The target is a DUF1806 domain-containing protein: MMKEVNTNELQELINSFANKDVFIHLETTNGSYATHYNEGFFNAGAFIRNVQIRYELGKVVGDAPHRVGLKMPHGWVYAQGITHFELDDQGRLLMAGLDNTGKLAVALEISETPFAY

The starting binder is an antibody Fv, numbered sequentially along each chain: VH: QVQLQQSGPRLVRPSQTLSLTCAISGDSTSNVLAQWSWIRQSPSRGLEWLGRTYAASNGGNDYAVSVKSRITVNPDTSRNQFTLQLNSVTPEDTALYYCARTQQRLPHITAEYFDYWGQGTLVTVSS VL: QSALTQPASVSGSPGQSITISCTGTSSDVGYYDNVNWYQQHPDKAPKVLLYEVSKRASGVSSRFSGSKSGNTASLTISGLQAEDQADYHCSSLDSDDLWVFGGGTKLTVL

Predicted starting complex, target first:
């Protein structure tokens, strides 16, 4: 069960994946269910799916909701709005941002092995 | 191992409020990914989703347009349950009522479908 | 009410394949890849067969398959068996993230 971010605990977990080849998934709400844009309407989302990265530094910043940043030699991955996390039984770091109504708005996931599609 | 157990009256008079309760075991209303829904079934309309609640204390609600003016779904964290209130009922509200759970989609971990259902409560609305 | 459209009934003989359609709009079936199929035997709650259009729930036979094109999703049951006789319901999230069910299909195995 996911728990509210404890900054020190989440920071330690993020540090444990630093300087390793990892796979990430970053997604804003409903992105993975979208099939294509409607002509007069579209579901706008942003996602990074199963991309392999190697970050040298990760940071948990601010108060709830938090920002998580992963620094690479030539860029960053940022997820704003993180409120909950879990290290699952497969050793994957699962981070989620829930809004004030309890709806999932963002997910950031880190794994040493590829995510299943 | 998640189980949903329904309770409530089976006969309600027109213009009164239909009230049902769904008790949860093997999961919690504090499960931040879970969404707790009411769904009803009638021969004429089939399955009809009525509404949901998200979380125990500060969760939002979403309601079907057809019942939005009459429905309330509330969690009860102290008893690990959630309720349906449907006001101003008519005989057209006669149906088999289910409570059911979905989980919000966390990519690669969960998917959104009704994975656990209560046993169903047949509610008759008549004089 | 914008219920998804399913045929009221479908029949087939043992060993045959049948297909049940589920038609909505670009604001529901055509909006997300979130179409689910449920099987319901008499006096039982529905049980999920397929989710996310084509993925089988745990323990569901590979005889059940799903697809979607535009605003229409399909459930196909191959190698029809007597135990497949049941009601079948489709569901979809719409663009407002509200659930919509189809009207249901009664499958008769002859």

The site centers on target strands bearing nonpolar Leu94, Leu98 and Ala107 and polar His25 and Glu27. Around them lie target Met2, Tyr33, the loop holding Lys103 and Leu104, and the aromatic tail of Phe115 and Tyr117. Heavy CDR-H3 makes most of the initial contacts. All structures and binding effects here are computed; none of these antibodies has been made or assayed.

## Round 1: Both chains

Problem: What does heavy V32L/Q104D/H108T with light E52L do?

Solution: It comes out far behind the starting design in the prediction, with no reliable placement on the target. Originally, heavy Gln104 hydrogen-bonds to the backbone of target Gly102 and Leu104, and heavy His108 to target His25 and Tyr117. Heavy Val32 rests on target His84 and Leu98, while light Glu52 grazes target Tyr33. Disrupted hydrogen bonds may matter, but no single replacement can be blamed.

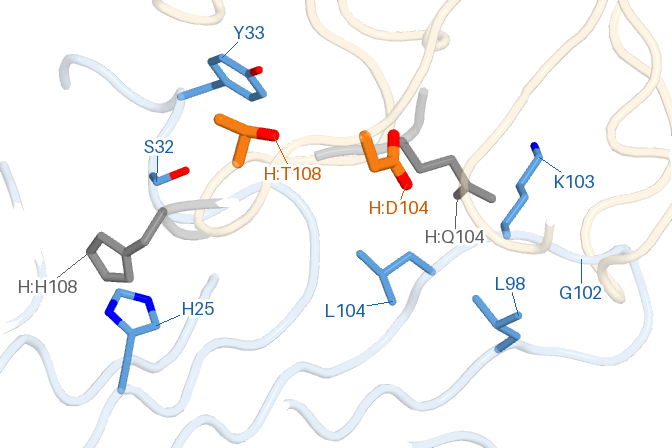
Heavy Q104D/H108T overlaid on the earlier pose near target His25, Gly102 and Leu104, with old side chains gray, new ones orange and target residues blue. Only one of the repeated predictions is pictured each time, with dashes for its possible hydrogen bonds; a bond that most other predictions lack is treated as absent in the text.

## Round 2: Heavy 110

Problem: How does heavy T110R, in CDR-H3, fare?

Solution: The calculation strongly disfavors it. Heavy Thr110 has no lasting target contact and the variant's position is uncertain, so contacts do not explain the loss.

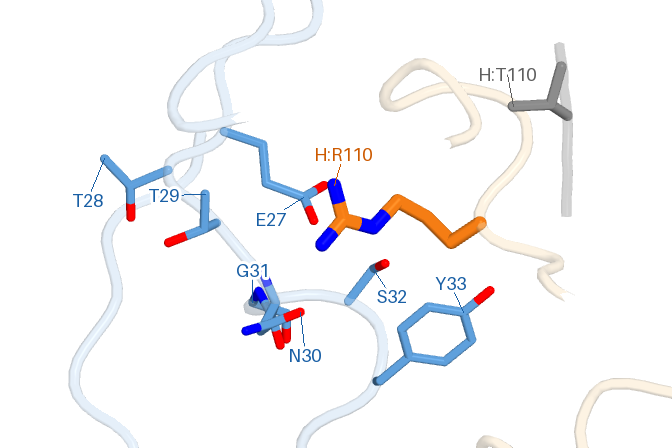
Heavy T110R overlaid on the earlier pose beside target Glu27 through Tyr33.

## Round 3: Light 52

Problem: What follows from light E52W, in CDR-L2?

Solution: It is predicted to be very damaging. The glutamate only brushes target Tyr33, and tryptophan yields no dependable complex. A bulky nonpolar group may not suit this edge of the site.

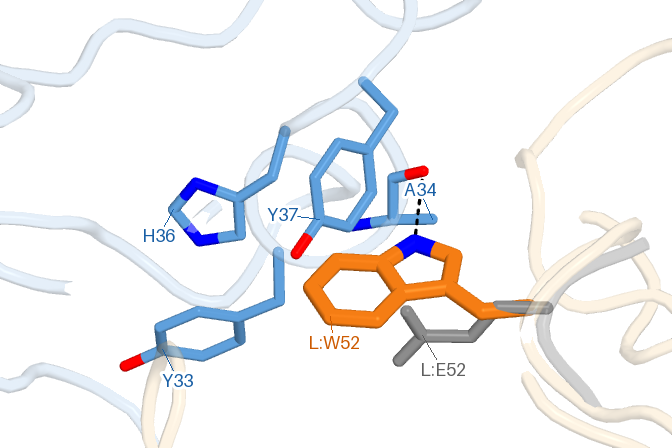
Light E52W near target Tyr33, His36 and Tyr37.

## Round 4: Heavy 105

Problem: What is the effect of heavy R105L, in CDR-H3?

Solution: The variant is predicted to bind much more weakly, and its placement is unresolved. The arginine forms a salt bridge with target Glu27 and lies against target Tyr33. Leucine removes a possible repulsion from target Arg49, but losing the bridge probably costs more.

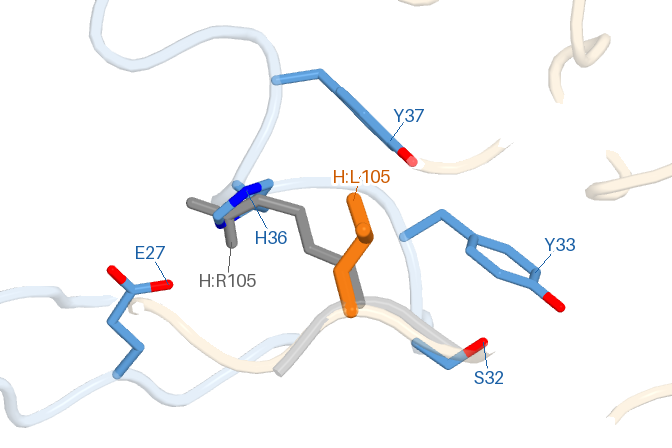
Heavy R105L near target Glu27 and Tyr33.

## Round 5: CDR-H1, H2 and L1

Problem: How does heavy V32W/N58F with light G30S/D33N compare?

Solution: It falls far behind in the prediction, without a settled pose. Tryptophan may crowd target His84 and Leu98, where valine fits, though that effect is not isolated. Heavy Asn58 only skims target Asn100 and Thr101, and neither original light residue touches the target consistently.

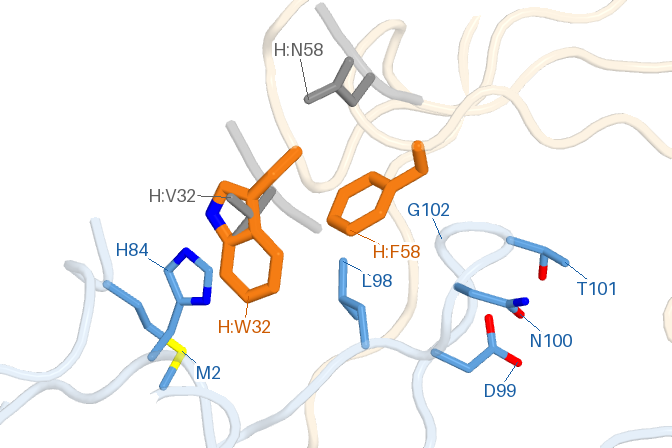
Heavy V32W/N58F near target His84, Leu98, Asn100 and Thr101.

## Round 6: Heavy 105

Problem: What happens with heavy R105T?

Solution: It is heavily disfavored by the calculation, which finds no convincing arrangement. Polar threonine, like nonpolar leucine, cannot form the salt bridge to target Glu27, suggesting that the starting pose needs arginine's charge and reach.

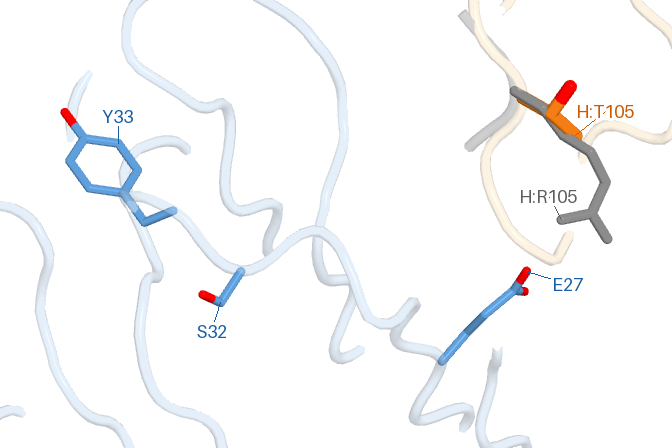
Heavy R105T near target Glu27, Ser32 and Tyr33.

## Round 7: Light 97

Problem: What does light D97E, in CDR-L3, do?

Solution: It comes out behind in the prediction, so the starting design remains the incumbent. Glutamate keeps the charge and adds length. With no persistent contact for the aspartate and no trustworthy pose for the variant, the cause is unclear.

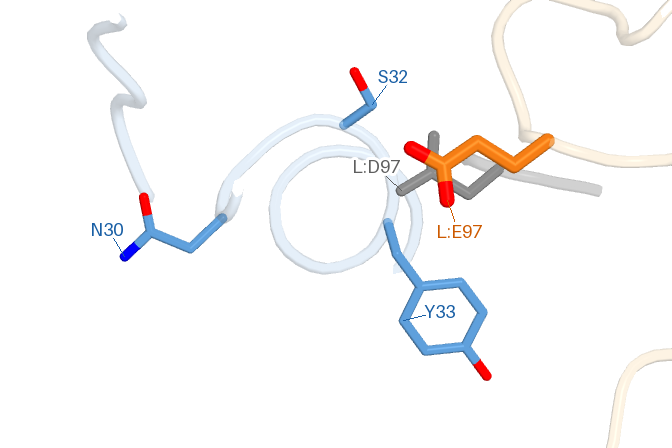
Light D97E near target Asn30, Ser32 and Tyr33.

## Round 8: CDR-H1, H3 and L1

Problem: How does heavy V32I/P107E/H108R with light Y32R fare?

Solution: It comes out far ahead in the prediction and becomes the incumbent. The pose shifts. Heavy Ile32 keeps valine's contacts and also reaches target Met2. Where heavy Pro107 lay against target His25, Glu27 and Ala107, glutamate touches target Tyr117 and hydrogen-bonds through its backbone to target Arg49. Heavy Arg108 gives up histidine's bonds to target His25, Ala116 and Tyr117, and light residue 32 moves from target Tyr33 to Asn43.

Elsewhere, heavy Leu33 and Leu106 gain contact with target Leu104, and the heavy Leu106 backbone bonds to target His25. Hydrogen bonds to target Thr101 and Gly102 disappear, as does heavy Asp62's salt bridge to target Lys103. The gain belongs to the whole set, and comes despite like charges: heavy Glu107 near target Glu109, and heavy Arg108 near target Arg49.

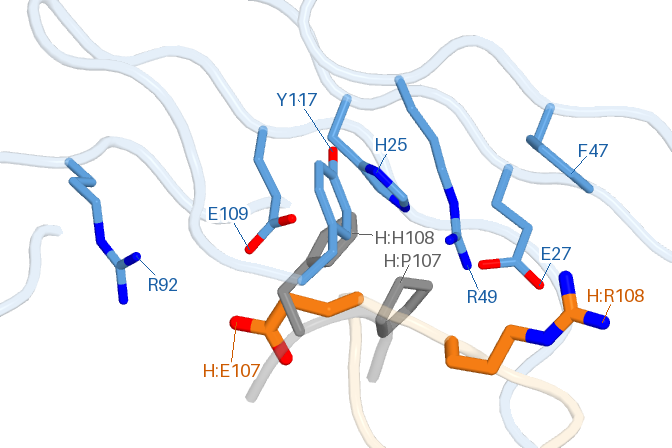
Heavy P107E/H108R near target His25, Arg49, Glu109 and Tyr117.

## Round 9: The same positions

Problem: What follows from heavy I32L/E107S/R108G with light R32Y?

Solution: Much weaker binding is predicted, with no well-defined complex. The set alters the residues touching target Met2, Tyr117 and Asn43, and glycine may loosen CDR-H3, but these effects cannot be separated here.

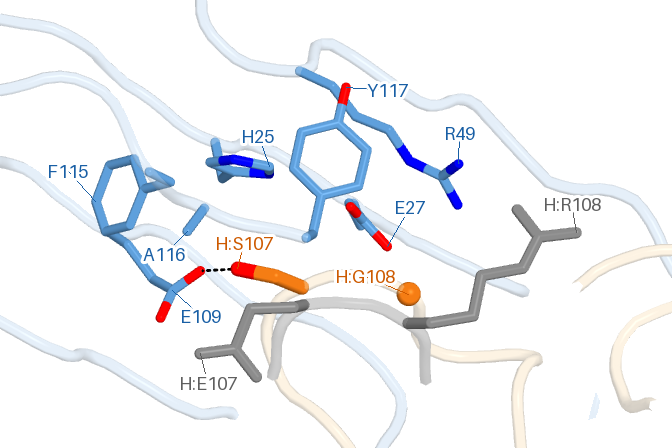
Heavy E107S/R108G near target Arg49, Glu109 and Tyr117.

## Round 10: Heavy 106

Problem: What is the effect of heavy L106G?

Solution: It is predicted to be severely damaging, and no clear pose emerges. This CDR-H3 leucine nestles among target Met2, Leu94, Ala96, Leu104, Ala107 and Glu109. Glycine presumably leaves that largely hydrophobic patch unfilled and makes the loop more flexible.

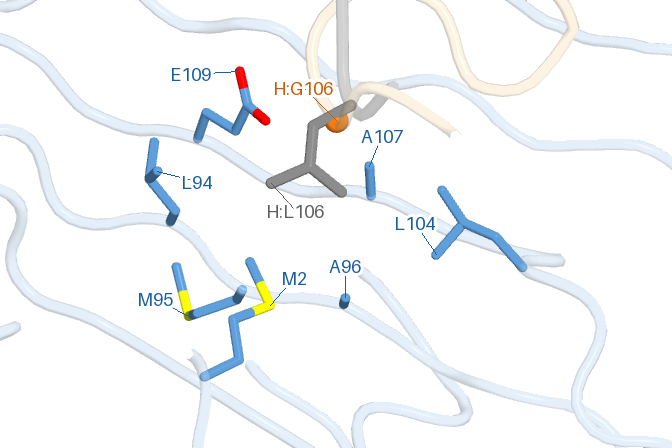
Heavy L106G near target Met2, Leu94, Ala96 and Leu104.

## Round 11: Heavy 107

Problem: What happens with heavy E107L?

Solution: It is favored by the calculation and carried forward. Leucine keeps the contact with target Tyr117 and adds target His25 and Phe115. The backbone bond to target Arg49 goes, as does heavy Leu106's contact with target Ala107. Covering these rings while removing a negative charge beside target Glu109 likely outweighs those losses.

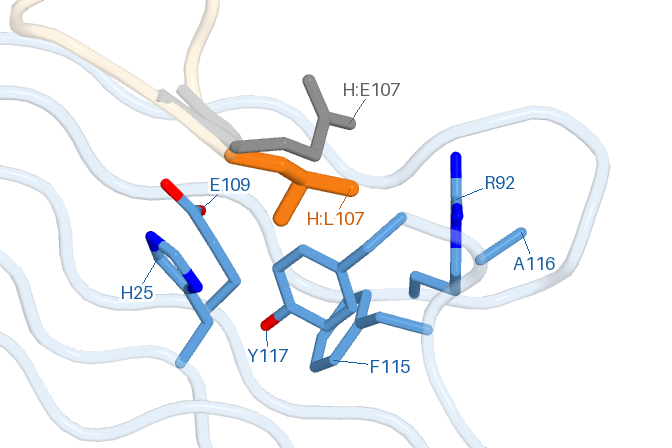
Heavy E107L near target His25, Glu109, Phe115 and Tyr117.

## Round 12: CDR-H1, H3 and L1

Problem: How does heavy I32V/L107R/R108H with light Y31R compare?

Solution: It is predicted to be tolerated, about level with the incumbent, which stays. Heavy Arg107 retains leucine's ring contacts and forms a salt bridge with target Glu109, but approaches target Arg92. Heavy His108 keeps a backbone bond to target Glu27 without the like charge beside target Arg49. Heavy Val32 loses target Met2, and light residue 31 switches its hydrogen bond from the backbone of target Phe41 to that of Thr35. Gains and losses may cancel.

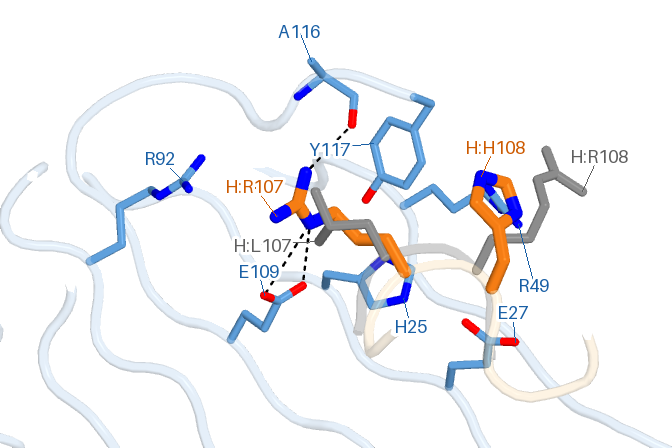
Heavy L107R/R108H near target Glu27, Arg49, Arg92 and Glu109.

## Round 13: Light 32

Problem: What does light R32Y do on its own?

Solution: It comes out far behind in the prediction. Both side chains touch target Asn43, but with tyrosine, target Lys103 loses its contact with heavy Gln35 and its salt bridge with heavy Glu112. Light Ser95's backbone bond to target Thr35 also goes. Arginine may therefore support the wider arrangement of the shifted pose.

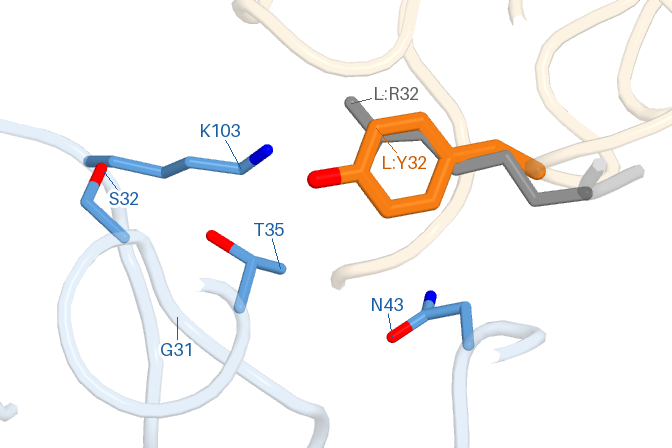
Light R32Y near target Thr35, Asn43 and Lys103.

## Round 14: Heavy 112

Problem: How does heavy E112W, in CDR-H3, fare?

Solution: It comes out roughly even in the prediction and is not kept. The salt bridge to target Lys103 gives way to a ring lying against that lysine, which gains contact with light Asp97 and loses heavy Gln35. Lysine's charged tip and hydrocarbon stem plausibly allow either partner.

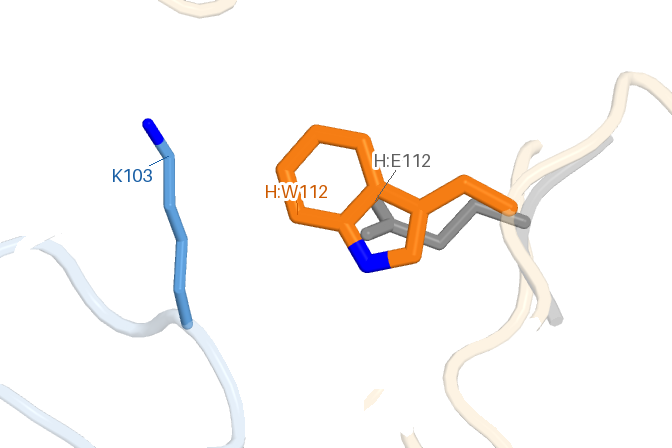
Heavy E112W beside target Lys103.

## What the target wants

The best design carries heavy V32I/P107L/H108R and light Y32R. Its interface is modelled with confidence, and it is predicted to bind far more tightly than the start: VH: QVQLQQSGPRLVRPSQTLSLTCAISGDSTSNILAQWSWIRQSPSRGLEWLGRTYAASNGGNDYAVSVKSRITVNPDTSRNQFTLQLNSVTPEDTALYYCARTQQRLLRITAEYFDYWGQGTLVTVSS VL: QSALTQPASVSGSPGQSITISCTGTSSDVGYRDNVNWYQQHPDKAPKVLLYEVSKRASGVSSRFSGSKSGNTASLTISGLQAEDQADYHCSSLDSDDLWVFGGGTKLTVL

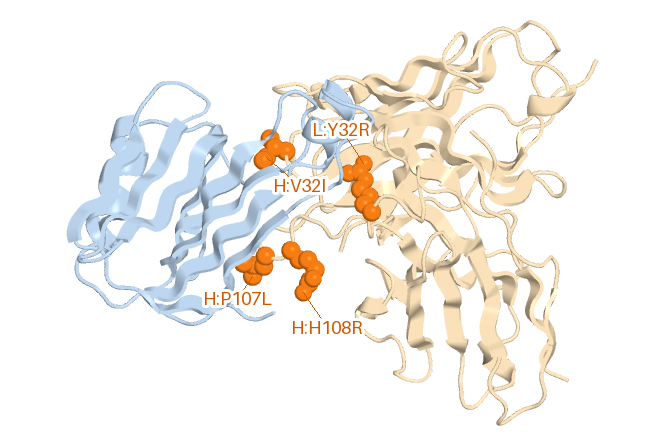
The whole final complex, target pale blue and binder pale orange, with side chains that differ from the start as orange spheres.

The predictions favor a hydrophobic center in CDR-H3: heavy Leu106 against target Met2, Leu94 and Leu104, and heavy Leu107 against target His25, Phe115 and Tyr117. Arginine at heavy 107 is tolerated in combination with other replacements. The backbone of heavy 106, 108 and 109 hydrogen-bonds to target His25 and Glu27.

Around this center, the final pose strongly prefers arginine to tyrosine at light 32, while target Lys103 accepts glutamate or tryptophan at heavy 112. Heavy Ile32 and Arg108 belong to the favored set, but their separate value is unknown.

The calculations argue against glycine at heavy 106 and prefer leucine to an acid beside target Glu109. In the starting design, they also disfavor leucine or threonine in place of heavy Arg105, arginine at heavy 110, tryptophan at light 52 and glutamate at light 97.